# Side-chain substitutions in an antibody Fv against dynein light chain 1

The target is dynein light chain 1, cytoplasmic-like, from Gordionus sp. m RMFG-2023.

Target sequence: MKNFWRFFPQGKSKTESREVNLVAADMSDVMQRDAVHFAERAISEHELEKDIAMAIKKRMDVRHNPTWQCVVGKNFGSSISYTAMNFMYFYVGNDAILLFKS

Starting Fv, with heavy and light chains each numbered sequentially: VH: QVQLVQSGAEVKKPGASVKVSCKASGYTFSRSDISWVRQAPGQGIEWMGWILPTFGLTNYAQKVQGRVTMTTDRSTSTAYMDLRSLRSDDTAVYYCAREYAEFDPSGGSSYSLDVWGQGTTVTVSS VL: DVVMTQSPLSLPVTLGQPASISCRSSQSSPDEFLSHRLNWFQQRPGQSPRRLIYKASIRSSGVPDRFSGSGSGTDFTLKISRVEAEDVGFYYCMQTAQLPYTFGGGTKVEIK

A model of the two together, with the target as the first chain:
């Protein structure tokens, strides 16, 4: 079953620390927990947003079955469709992370 | 040095509630999770649930689902476990433990309870 | 729930002799290697548990090298090469491969 990420106002809080802020999720608590920790680790290990996104996607594919898509950036709009129960949009510090299965 | 310090012992009657605190120090509180476990007298150890300090995501063991609430206060680096409708079989030592994630070469996560609090004895008796 | 079965339940050991504790899982984790999520804890009399071993075989910082863990699949072992007086207490295995986390029933190590 496919669901759609709707255009919420793209609210993001700028923080001076690398705190995690959830914007939206359609995802189990186990997957959300993993996504957060994968993202925190990827950001600690990589400087480039593309490398961060790749690291998150790869770990999600292994742990929670392929095929995940991941976008990392500071300021972007998005319009996507996703498989139900496989969507999360959150921040680690100023890094916005869009994570889903299409 | 990573340290978890819990609140003191409690004596309660059946039907009451108890709230145990767990103050963390020596690490960035929001970067690790907190699990709660308990150990009844002369018994093994039973996992109760975990909480992410970041946005309060929780998972509770089925046996305590509906009676337990876990929360955190990031400003004080403190986790709380509130157990309601106490019964005599809730008599136990309650522990908080830091849940630290290691990452496998395969890309998955491996959670473990690497640092434990000193324990909080809760006695429920009529 | 994954059941973790420890044996023996009681293990009297002569000082300086080896000790071995078995932990068996009722099933493999369906979505990950159990050996990467198998832990051993020591609980000395009157104390909180402390982690000895994680990922089945890796010693935690500050744990003496007389402690070692091994195993794969559903069968795991904690060994103490030469038991010392301070090793008295209970030992527990625990899995974090799936929720709920489950502990073995414990093994009491004591000096005979």
């Amino acid at each position: 079953m496919k669901n759609f990420w709707r255009f919420f106002p793209q609210g993001k809080s700028k923080t001076e620390s690398r705190e995690v802020n959830l914007v939206a999720a359609d995802m189990s608590d186990v997957m959300q927990r993993d996504a957060v920790h994968f993202a925190e680790r990827a950001i600690s290990e990589h400087e480039l947003e593309k490398d961060i996104a790749m690291a998150i996607k790869k770990r999600m594919d292994v742990r929670h079955n392929p095929t995940w898509q991941c976008v990392v950036g500071k300021n972007f709009g998005s319009s996507i469709s996703y498989t139900a129960m496989n969507f999360m949009y959150f921040y680690v510090g100023n890094d916005a992370i869009l994570l889903f299965k299409s | 040095q990573v340290q978890l310090v819990q609140s003191g012992a409690e004596v309660k009657k059946p039907g009451a509630s108890v709230k145990v605190s767990c103050k963390a120090s020596g690490y960035t509180f929001s970067r690790s999770d907190i699990s709660w476990v308990r150990q009844a007298p002369g018994q093994g150890i039973e996992w109760m649930g975990w909480i992410l300090p970041t946005f309060g995501l929780t998972n509770y063991a089925q046996k305590v689902q509906g009676r337990v609430t876990m929360t955190t206060d990031r400003s004080t680096s403190t986790a709380y476990m509130d157990l309601r409708s106490l019964r005599s079989d809730d008599t136990a030592v309650y522990y908080c433990a830091r849940e630290y994630a290691e990452f496998d070469p395969s890309g998955g996560s491996s959670y473990s309870l690497d640092v434990w609090g000193q324990g909080t004895t809760v006695t429920v008796s009529s | 729930d994954v059941v973790m079965t420890q044996s023996p339940l009681s293990l009297p050991v002569t000082l300086g002799q080896p000790a071995s504790i078995s932990c068996r899982s009722s099933q493999s984790s369906p979505d990950e290697f159990l050996s990467h999520r198998l832990n051993w804890f020591q609980q000395r009399p009157g104390q909180s548990p402390r982690r000895l071993i994680y990922k089945a075989s890796i010693r935690s910082s500050g744990v003496p090298d007389r402690f070692s863990g091994s195993g794969s699949g559903t069968d795991f072992t904690l060994k103490i090469s030469r038991v010392e007086a301070e090793d008295v207490g209970f030992y527990y295995c625990m899995q974090t491969a799936q929720l709920p986390y489950t502990f073995g029933g414990g093994t009491k190590v004591e000096i005979k």

All structures and outcomes here are computed predictions of the interface, and none has been checked by experiment.

## Step 1: heavy P105D and G107I

Heavy P105D and G107I, both in CDR-H3, make a design superior to the start by the score. Heavy P105 has no stable partner, whereas the aspartate forms salt bridges with target K58 and R59. Heavy I107 only brushes target V62 and R63, much as the glycine brushes target F38 and R59. The backbone of light A97 also gains a hydrogen bond to target R63.

Placing an acid against this basic helix is the likeliest benefit, although the substitutions are not tested separately. This design becomes the parent, the best so far, on which further substitutions are made.

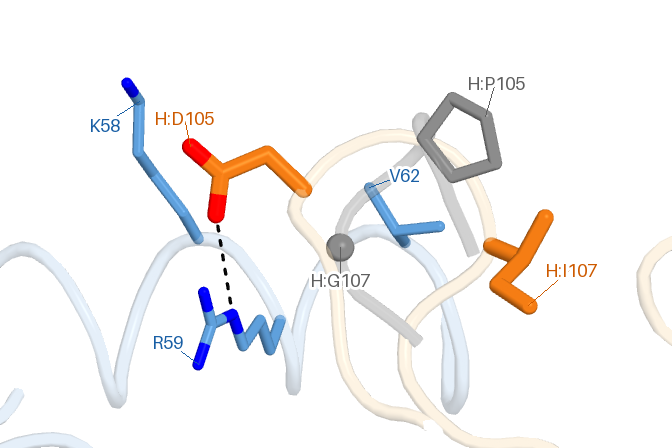
Heavy P105D and G107I near target K58, R59 and V62, with the old binder laid onto the new pose, old side chains gray, new ones orange and target residues blue. Here and below, any dashes link polar atoms that lie close in one sampled model; the text goes by what most predictions agree on, which may be fewer bonds.

## Step 2: heavy Y111G and light R37Y

With heavy Y111G and light R37Y, the design scores as far inferior. In the parent, heavy Y111 (CDR-H3) rests against target R33 and H37 and hydrogen-bonds to target D34. Light R37 (CDR-L1) lies against target R63 despite their like charges. The variant cannot be placed reliably on the target. Losing the heavy-chain tyrosine is a plausible cause, but the light substitution may contribute. Neither is kept.

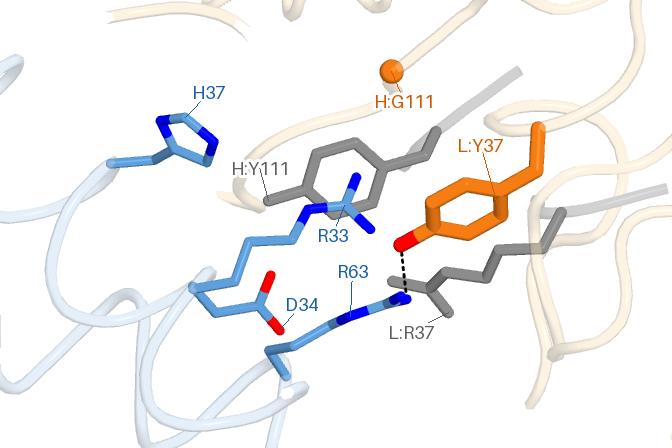
Heavy Y111G and light R37Y with target R33, D34, H37 and R63.

## Step 3: heavy S106H

Heavy S106H leaves the score essentially unchanged. Serine and histidine alike only graze target V62 from this CDR-H3 position, so the larger side chain appears to add nothing. The parent stays.

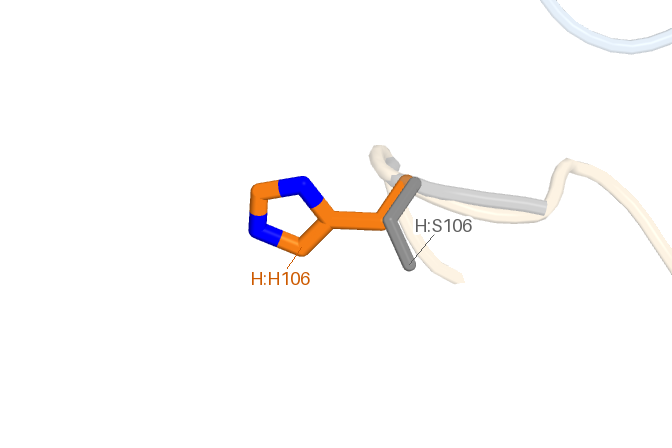
Heavy S106H, with no target residue close enough to draw.

## Step 4: heavy L57F and E99R

The score rates heavy L57F with E99R far inferior. Heavy L57 (CDR-H2) originally sits against target D29, Q32 and R33, and heavy E99 (CDR-H3) forms a salt bridge with target R33. The variant docks differently, with heavy F57 on target Y82 and heavy R99 skimming target V23 and A24. Reversing the charge opposite an arginine probably disfavors the original pose, though the bulkier ring may matter too. Both are discarded.

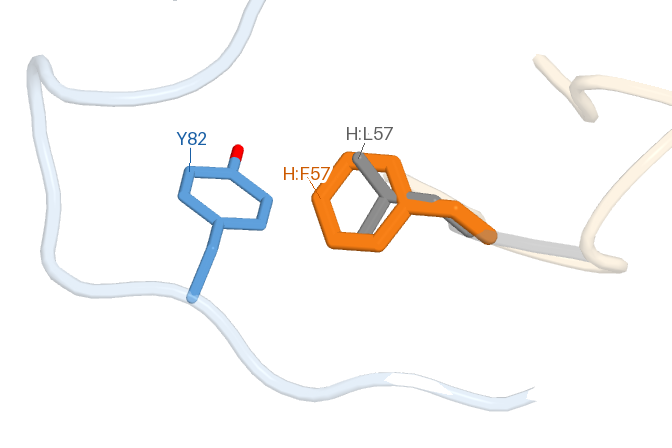
Heavy L57F and target Y82, with the old binder laid onto the new pose.

## Step 5: heavy F55I

Heavy F55I, in CDR-H2, is superior by the score. The phenylalanine covers target V20, L22 and V36, while the isoleucine keeps only V20, and heavy L57 loses its contact with target R33. These losses do not explain the gain. A compact aliphatic group may fit this hydrophobic patch more comfortably, but that is an inference. Heavy I55 is carried forward.

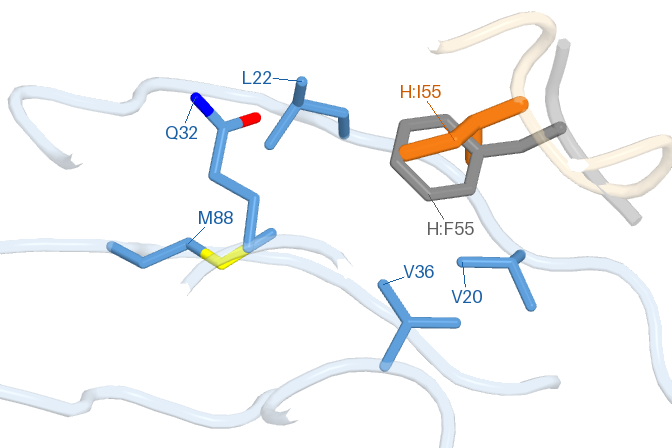
Heavy F55I among target V20, L22, Q32, V36 and M88.

## Step 6: heavy S30T

Heavy S30T scores level with the parent. Neither residue makes lasting contact with the target from this CDR-H1 position, so the extra methyl group presumably has nothing to act on. Serine remains.

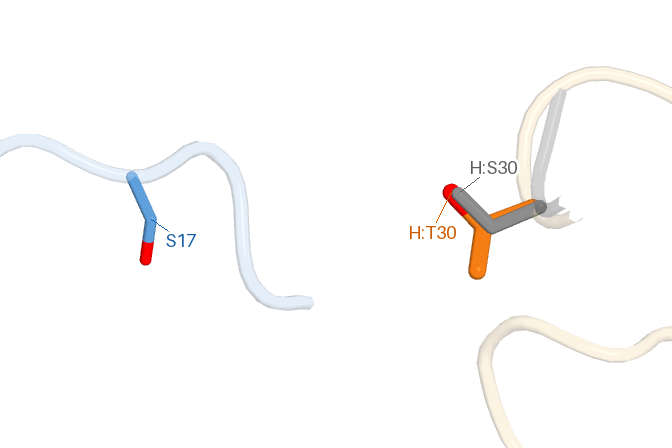
Heavy S30T and target S17.

## Step 7: heavy Y111N

On its own, heavy Y111N is far inferior by the score. The tyrosine's packing against target R33 and H37 and its hydrogen bond to target D34 give way to a faint touch on R33. Heavy S109 also loses its hydrogen bond to target D34, and heavy D105 its packing against target K58, although heavy L57 regains target R33.

Asparagine can form hydrogen bonds, but it seems too short to replace a ring that both fills the space and positions a hydroxyl. The parent keeps its tyrosine.

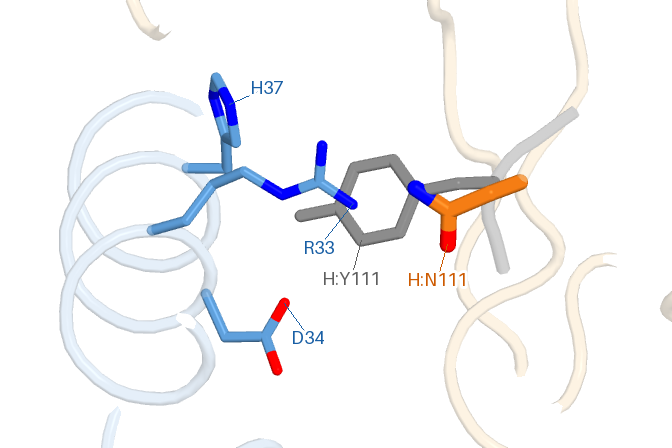
Heavy Y111N beside target R33, D34 and H37.

## Step 8: heavy F103I and S106D, light T99 for L99

Heavy F103I, heavy S106D and light L99T together earn a superior score. In CDR-H3, heavy I103 retains the phenylalanine's contacts with target H37, F38, R41 and R59 and adds a backbone hydrogen bond to R41. Heavy D106 still only grazes target V62. In CDR-L3, light T99 eases away from target V30, which heavy W50 now contacts, and heavy L57 again meets target R33.

Smaller side chains may let the loops settle closer, but no single substitution can take the credit. All three enter the parent.

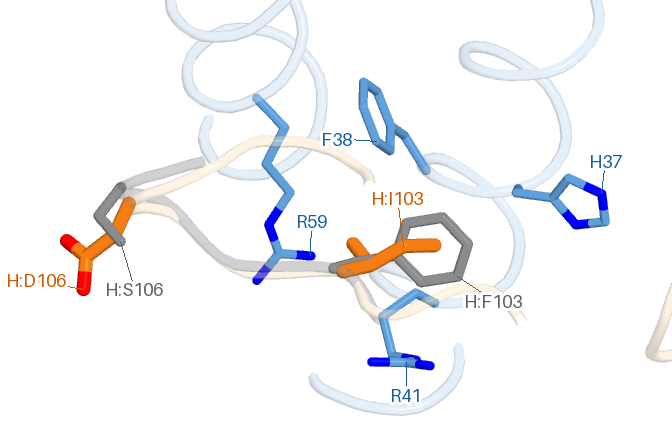
Heavy F103I and S106D with target H37, F38, R41 and R59.

## Step 9: heavy L57Y and D105M

Combining heavy L57Y with D105M gives a far inferior score. Heavy Y57 contacts and hydrogen-bonds to target Q32 but gives up the leucine's contacts with target D29 and R33. Heavy M105 lies along target K58 and R59 without the aspartate's salt bridge to R59. Heavy D33 and I103 both stop packing against target H37. The new contacts apparently cannot offset the lost charge pairing and fit, and the parent stands.

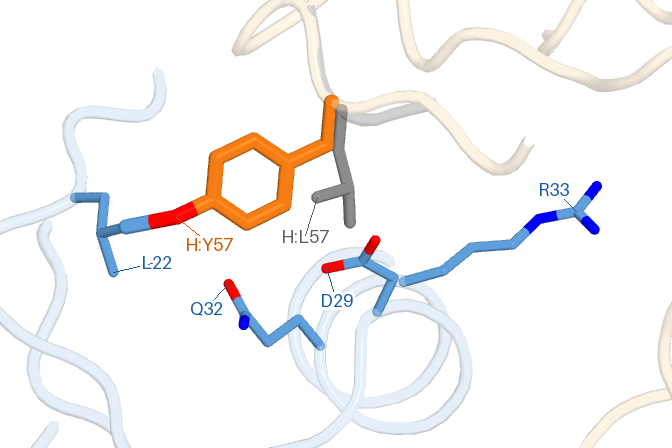
Heavy L57Y with target L22, D29, Q32 and R33.

## Step 10: heavy L52Y and D105E

By the score, heavy L52Y with D105E is inferior. In CDR-H2, heavy L52 contacts only target R33, while the tyrosine also reaches target V36 and H37 and hydrogen-bonds to target E40. Heavy A101 gains contact with target H37 as well. However, heavy D33 loses its packing on that histidine, heavy L57 leaves target Q32, and heavy E105 fails to bridge to target R59.

Glutamate preserves the charge, so the bridge may depend on side-chain length, unless the tyrosine shifts the fit. The pair is dropped.

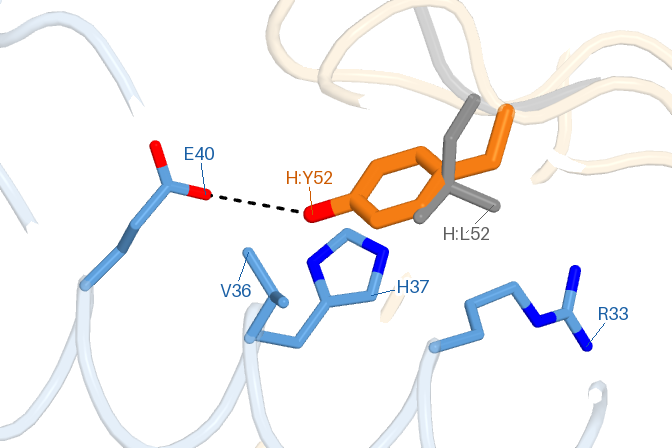
Heavy L52Y with target R33, V36, H37 and E40.

## Step 11: heavy W50L and T58N, light T99F

The variant with heavy W50L, heavy T58N and light T99F is far inferior in score. Heavy W50 (CDR-H2) spans target D29, V30 and R33, whereas leucine scarcely reaches R33. Light F99 takes over those target residues, and heavy position 58 stays marginal to target D29. Packing is also lost between heavy D33 and target H37, and between heavy L57 and target R33. A ring supplied by the light chain seems a poor replacement for the tryptophan. None of the three is retained.

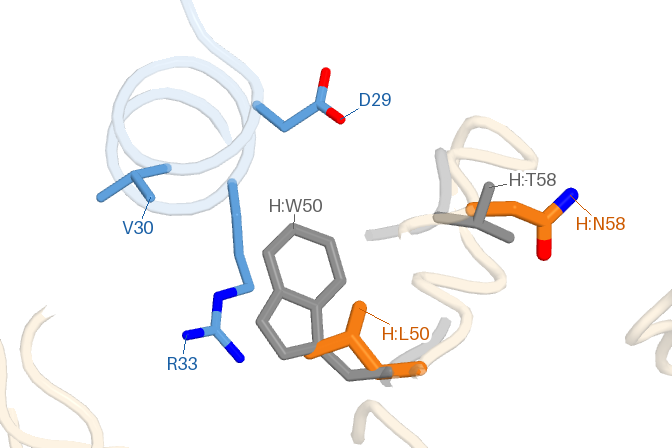
Heavy W50L and T58N near target D29, V30 and R33.

## Step 12: heavy I103F and D105S

Heavy I103F plus D105S scores as inferior. Phenylalanine keeps the same packing partners but lacks the backbone hydrogen bond to target R41. The neutral serine only skims target R59 and V62, with no salt bridge. Either loss could account for the decline, and the parent is unchanged.

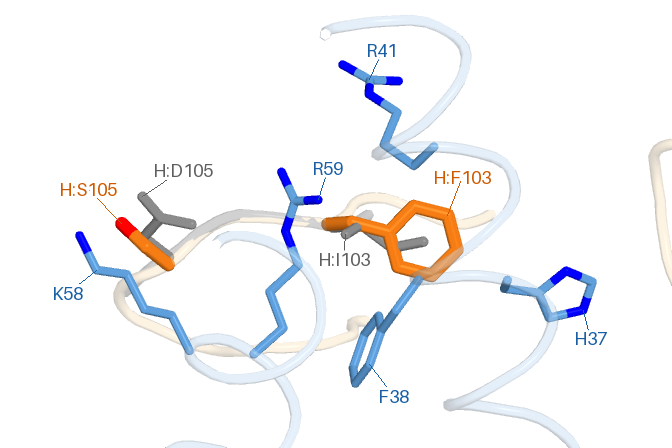
Heavy I103F and D105S with target H37, F38, R41, K58 and R59.

## Step 13: heavy R31E

The score is about the same after heavy R31E. This CDR-H1 substitution removes a positive charge near target R18, but the glutamate forms no salt bridge and merely brushes target H37. Heavy E99 adds packing against target R33. The apparent repulsion probably costs little, and heavy R31 stays.

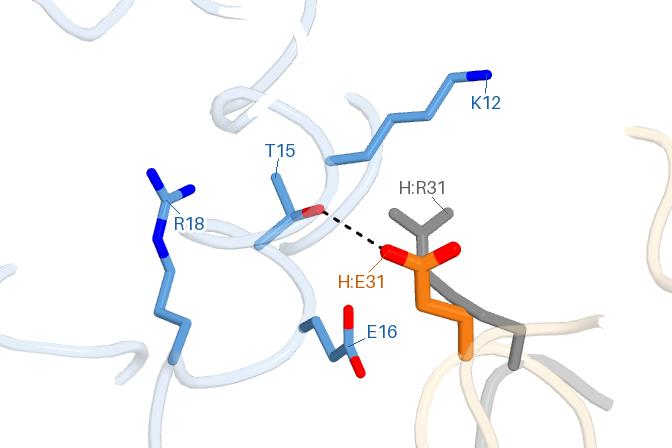
Heavy R31E with target K12, T15, E16 and R18.

## Step 14: heavy I103F and I107S

An inferior score follows heavy I103F with I107S. The backbone hydrogen bond to target R41 again disappears, while heavy S107 is as peripheral to target V62 and R63 as the isoleucine. Heavy D105, though unchanged, loses its salt bridge to target R59, suggesting that its loop neighbors help position it. Both isoleucines remain.

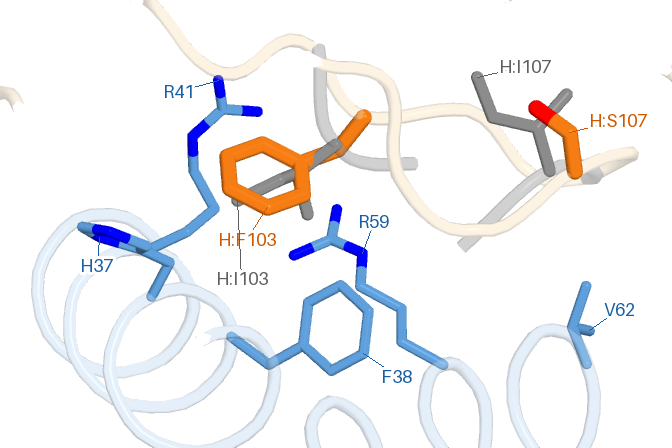
Heavy I103F and I107S with target H37, F38, R41, R59 and V62.

## Step 15: heavy D104H

Heavy D104H is on a par with the parent by the score. Either side chain makes only glancing contact with target R59, so this CDR-H3 acid seems dispensable despite the nearby positive charge. The substitution is not adopted.

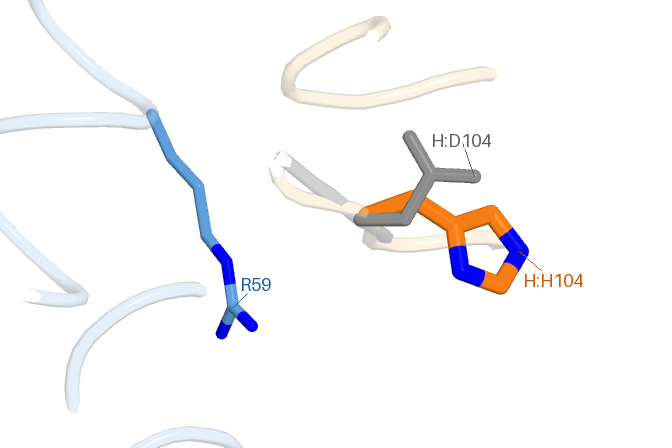
Heavy D104H near target R59.

## Step 16: heavy T58N, E99W and D104E

Heavy T58N, E99W and D104E produce a design far inferior by the score. No dependable pose emerges, so only the old contacts offer clues. Heavy T58 and D104 hardly engage the target, whereas heavy E99 pairs with target R33. Replacing that acid with a bulky neutral ring is the most plausible cause, though it is not isolated. The parent holds.

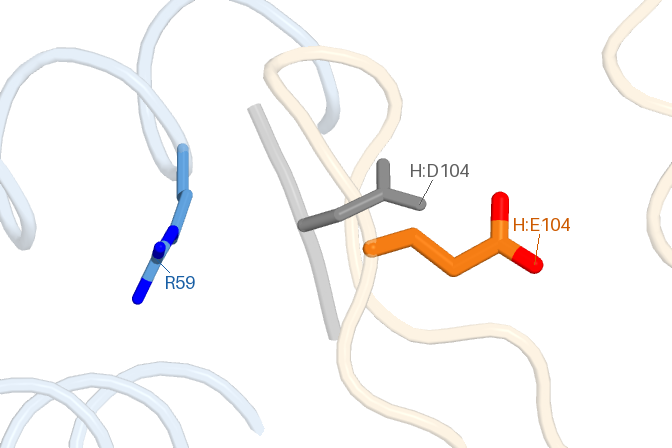
Heavy D104E near target R59, with the variant laid onto the parent's pose.

## Step 17: heavy D33Y and I103D

For heavy D33Y with I103D, the score is far inferior. In the parent, heavy D33 (CDR-H1) forms a salt bridge with target R33 and a hydrogen bond to target H37, packing against both. Heavy I103 lies against target H37, F38, R41 and R59. The variant's placement is uncertain. Removing the first position's charge or adding one beside the target's aromatic rings could each be responsible, and both substitutions are rejected.

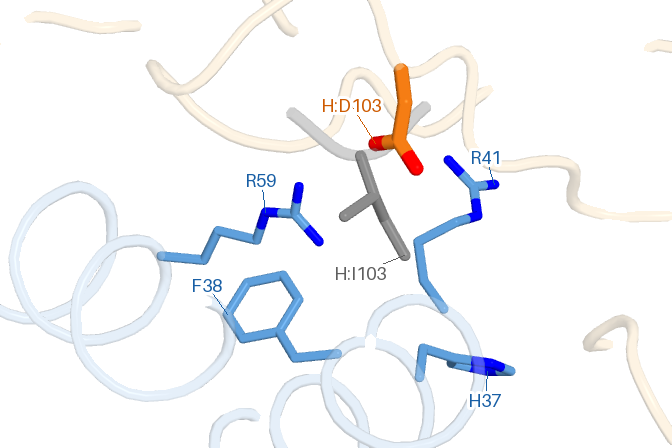
Heavy I103D with target H37, F38, R41 and R59, with the variant laid onto the parent's pose.

## Step 18: heavy R31Y and I103F

Heavy R31Y with I103F roughly ties the parent's score. Heavy Y31 replaces a like-charge encounter with packing against target R18. Heavy F103 loses the hydrogen bond to target R41 and contact with target R59, and heavy D33 no longer packs against target H37. The tyrosine may offset a cost of the phenylalanine, or both effects may be small. Neither is carried forward.

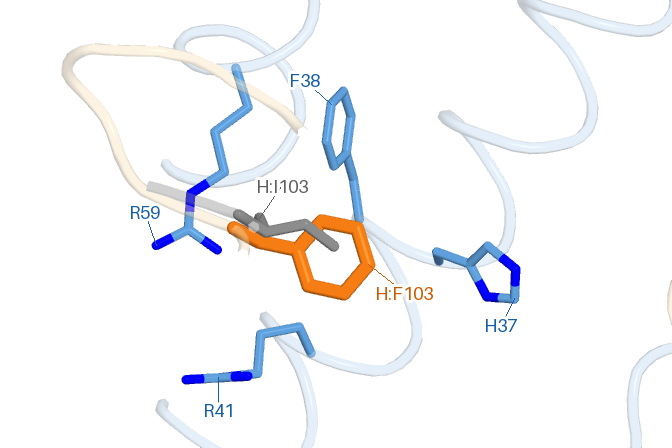
Heavy I103F with target H37, F38, R41 and R59.

## The final design

The best design comes from step 8 and carries heavy F55I, F103I, P105D, S106D and G107I, plus light L99T. It is far superior to the start by the score, and its interface is predicted with confidence.

Final sequence: VH: QVQLVQSGAEVKKPGASVKVSCKASGYTFSRSDISWVRQAPGQGIEWMGWILPTIGLTNYAQKVQGRVTMTTDRSTSTAYMDLRSLRSDDTAVYYCAREYAEIDDDIGSSYSLDVWGQGTTVTVSS VL: DVVMTQSPLSLPVTLGQPASISCRSSQSSPDEFLSHRLNWFQQRPGQSPRRLIYKASIRSSGVPDRFSGSGSGTDFTLKISRVEAEDVGFYYCMQTAQTPYTFGGGTKVEIK

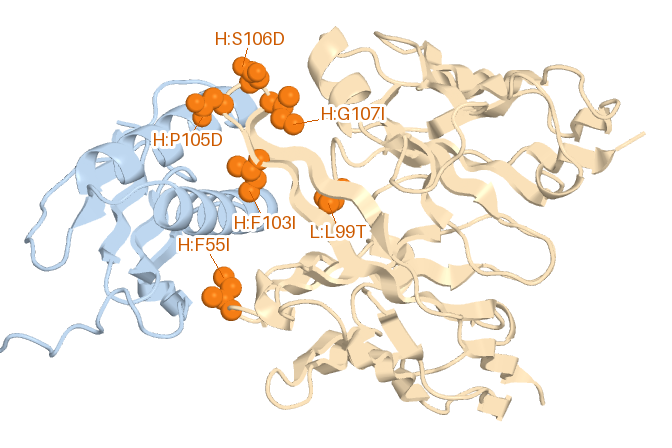
The final complex, with the target pale blue, the binder pale orange and side chains that differ from the start as orange spheres.

## What this target wants from a binder

The predictions favor surrounding target R33 with acids at heavy 33 and 99 and aromatic rings at heavy 50 and 111, with a hydrogen bond from light Y101. The evidence is clearest for heavy Y111, which also engages target H37 and, alongside heavy S109, target D34. Support for heavy D33, W50 and E99 comes only from combined substitutions.

Around this core, the predictions favor aliphatic side chains: isoleucine over phenylalanine at heavy 55 against target V20 and, less certainly, leucine at heavy 52 and 57 and isoleucine at heavy 103. At heavy 105, aspartate is the only residue tried that forms a salt bridge with target R59. Single substitutions at heavy 30, 31, 104 and 106 make little difference.

For strong predicted binding, avoid shrinking the central aromatics or removing acids that form salt bridges. Be wary, too, of larger rings at heavy 52 and 57, whose new contacts come with losses elsewhere.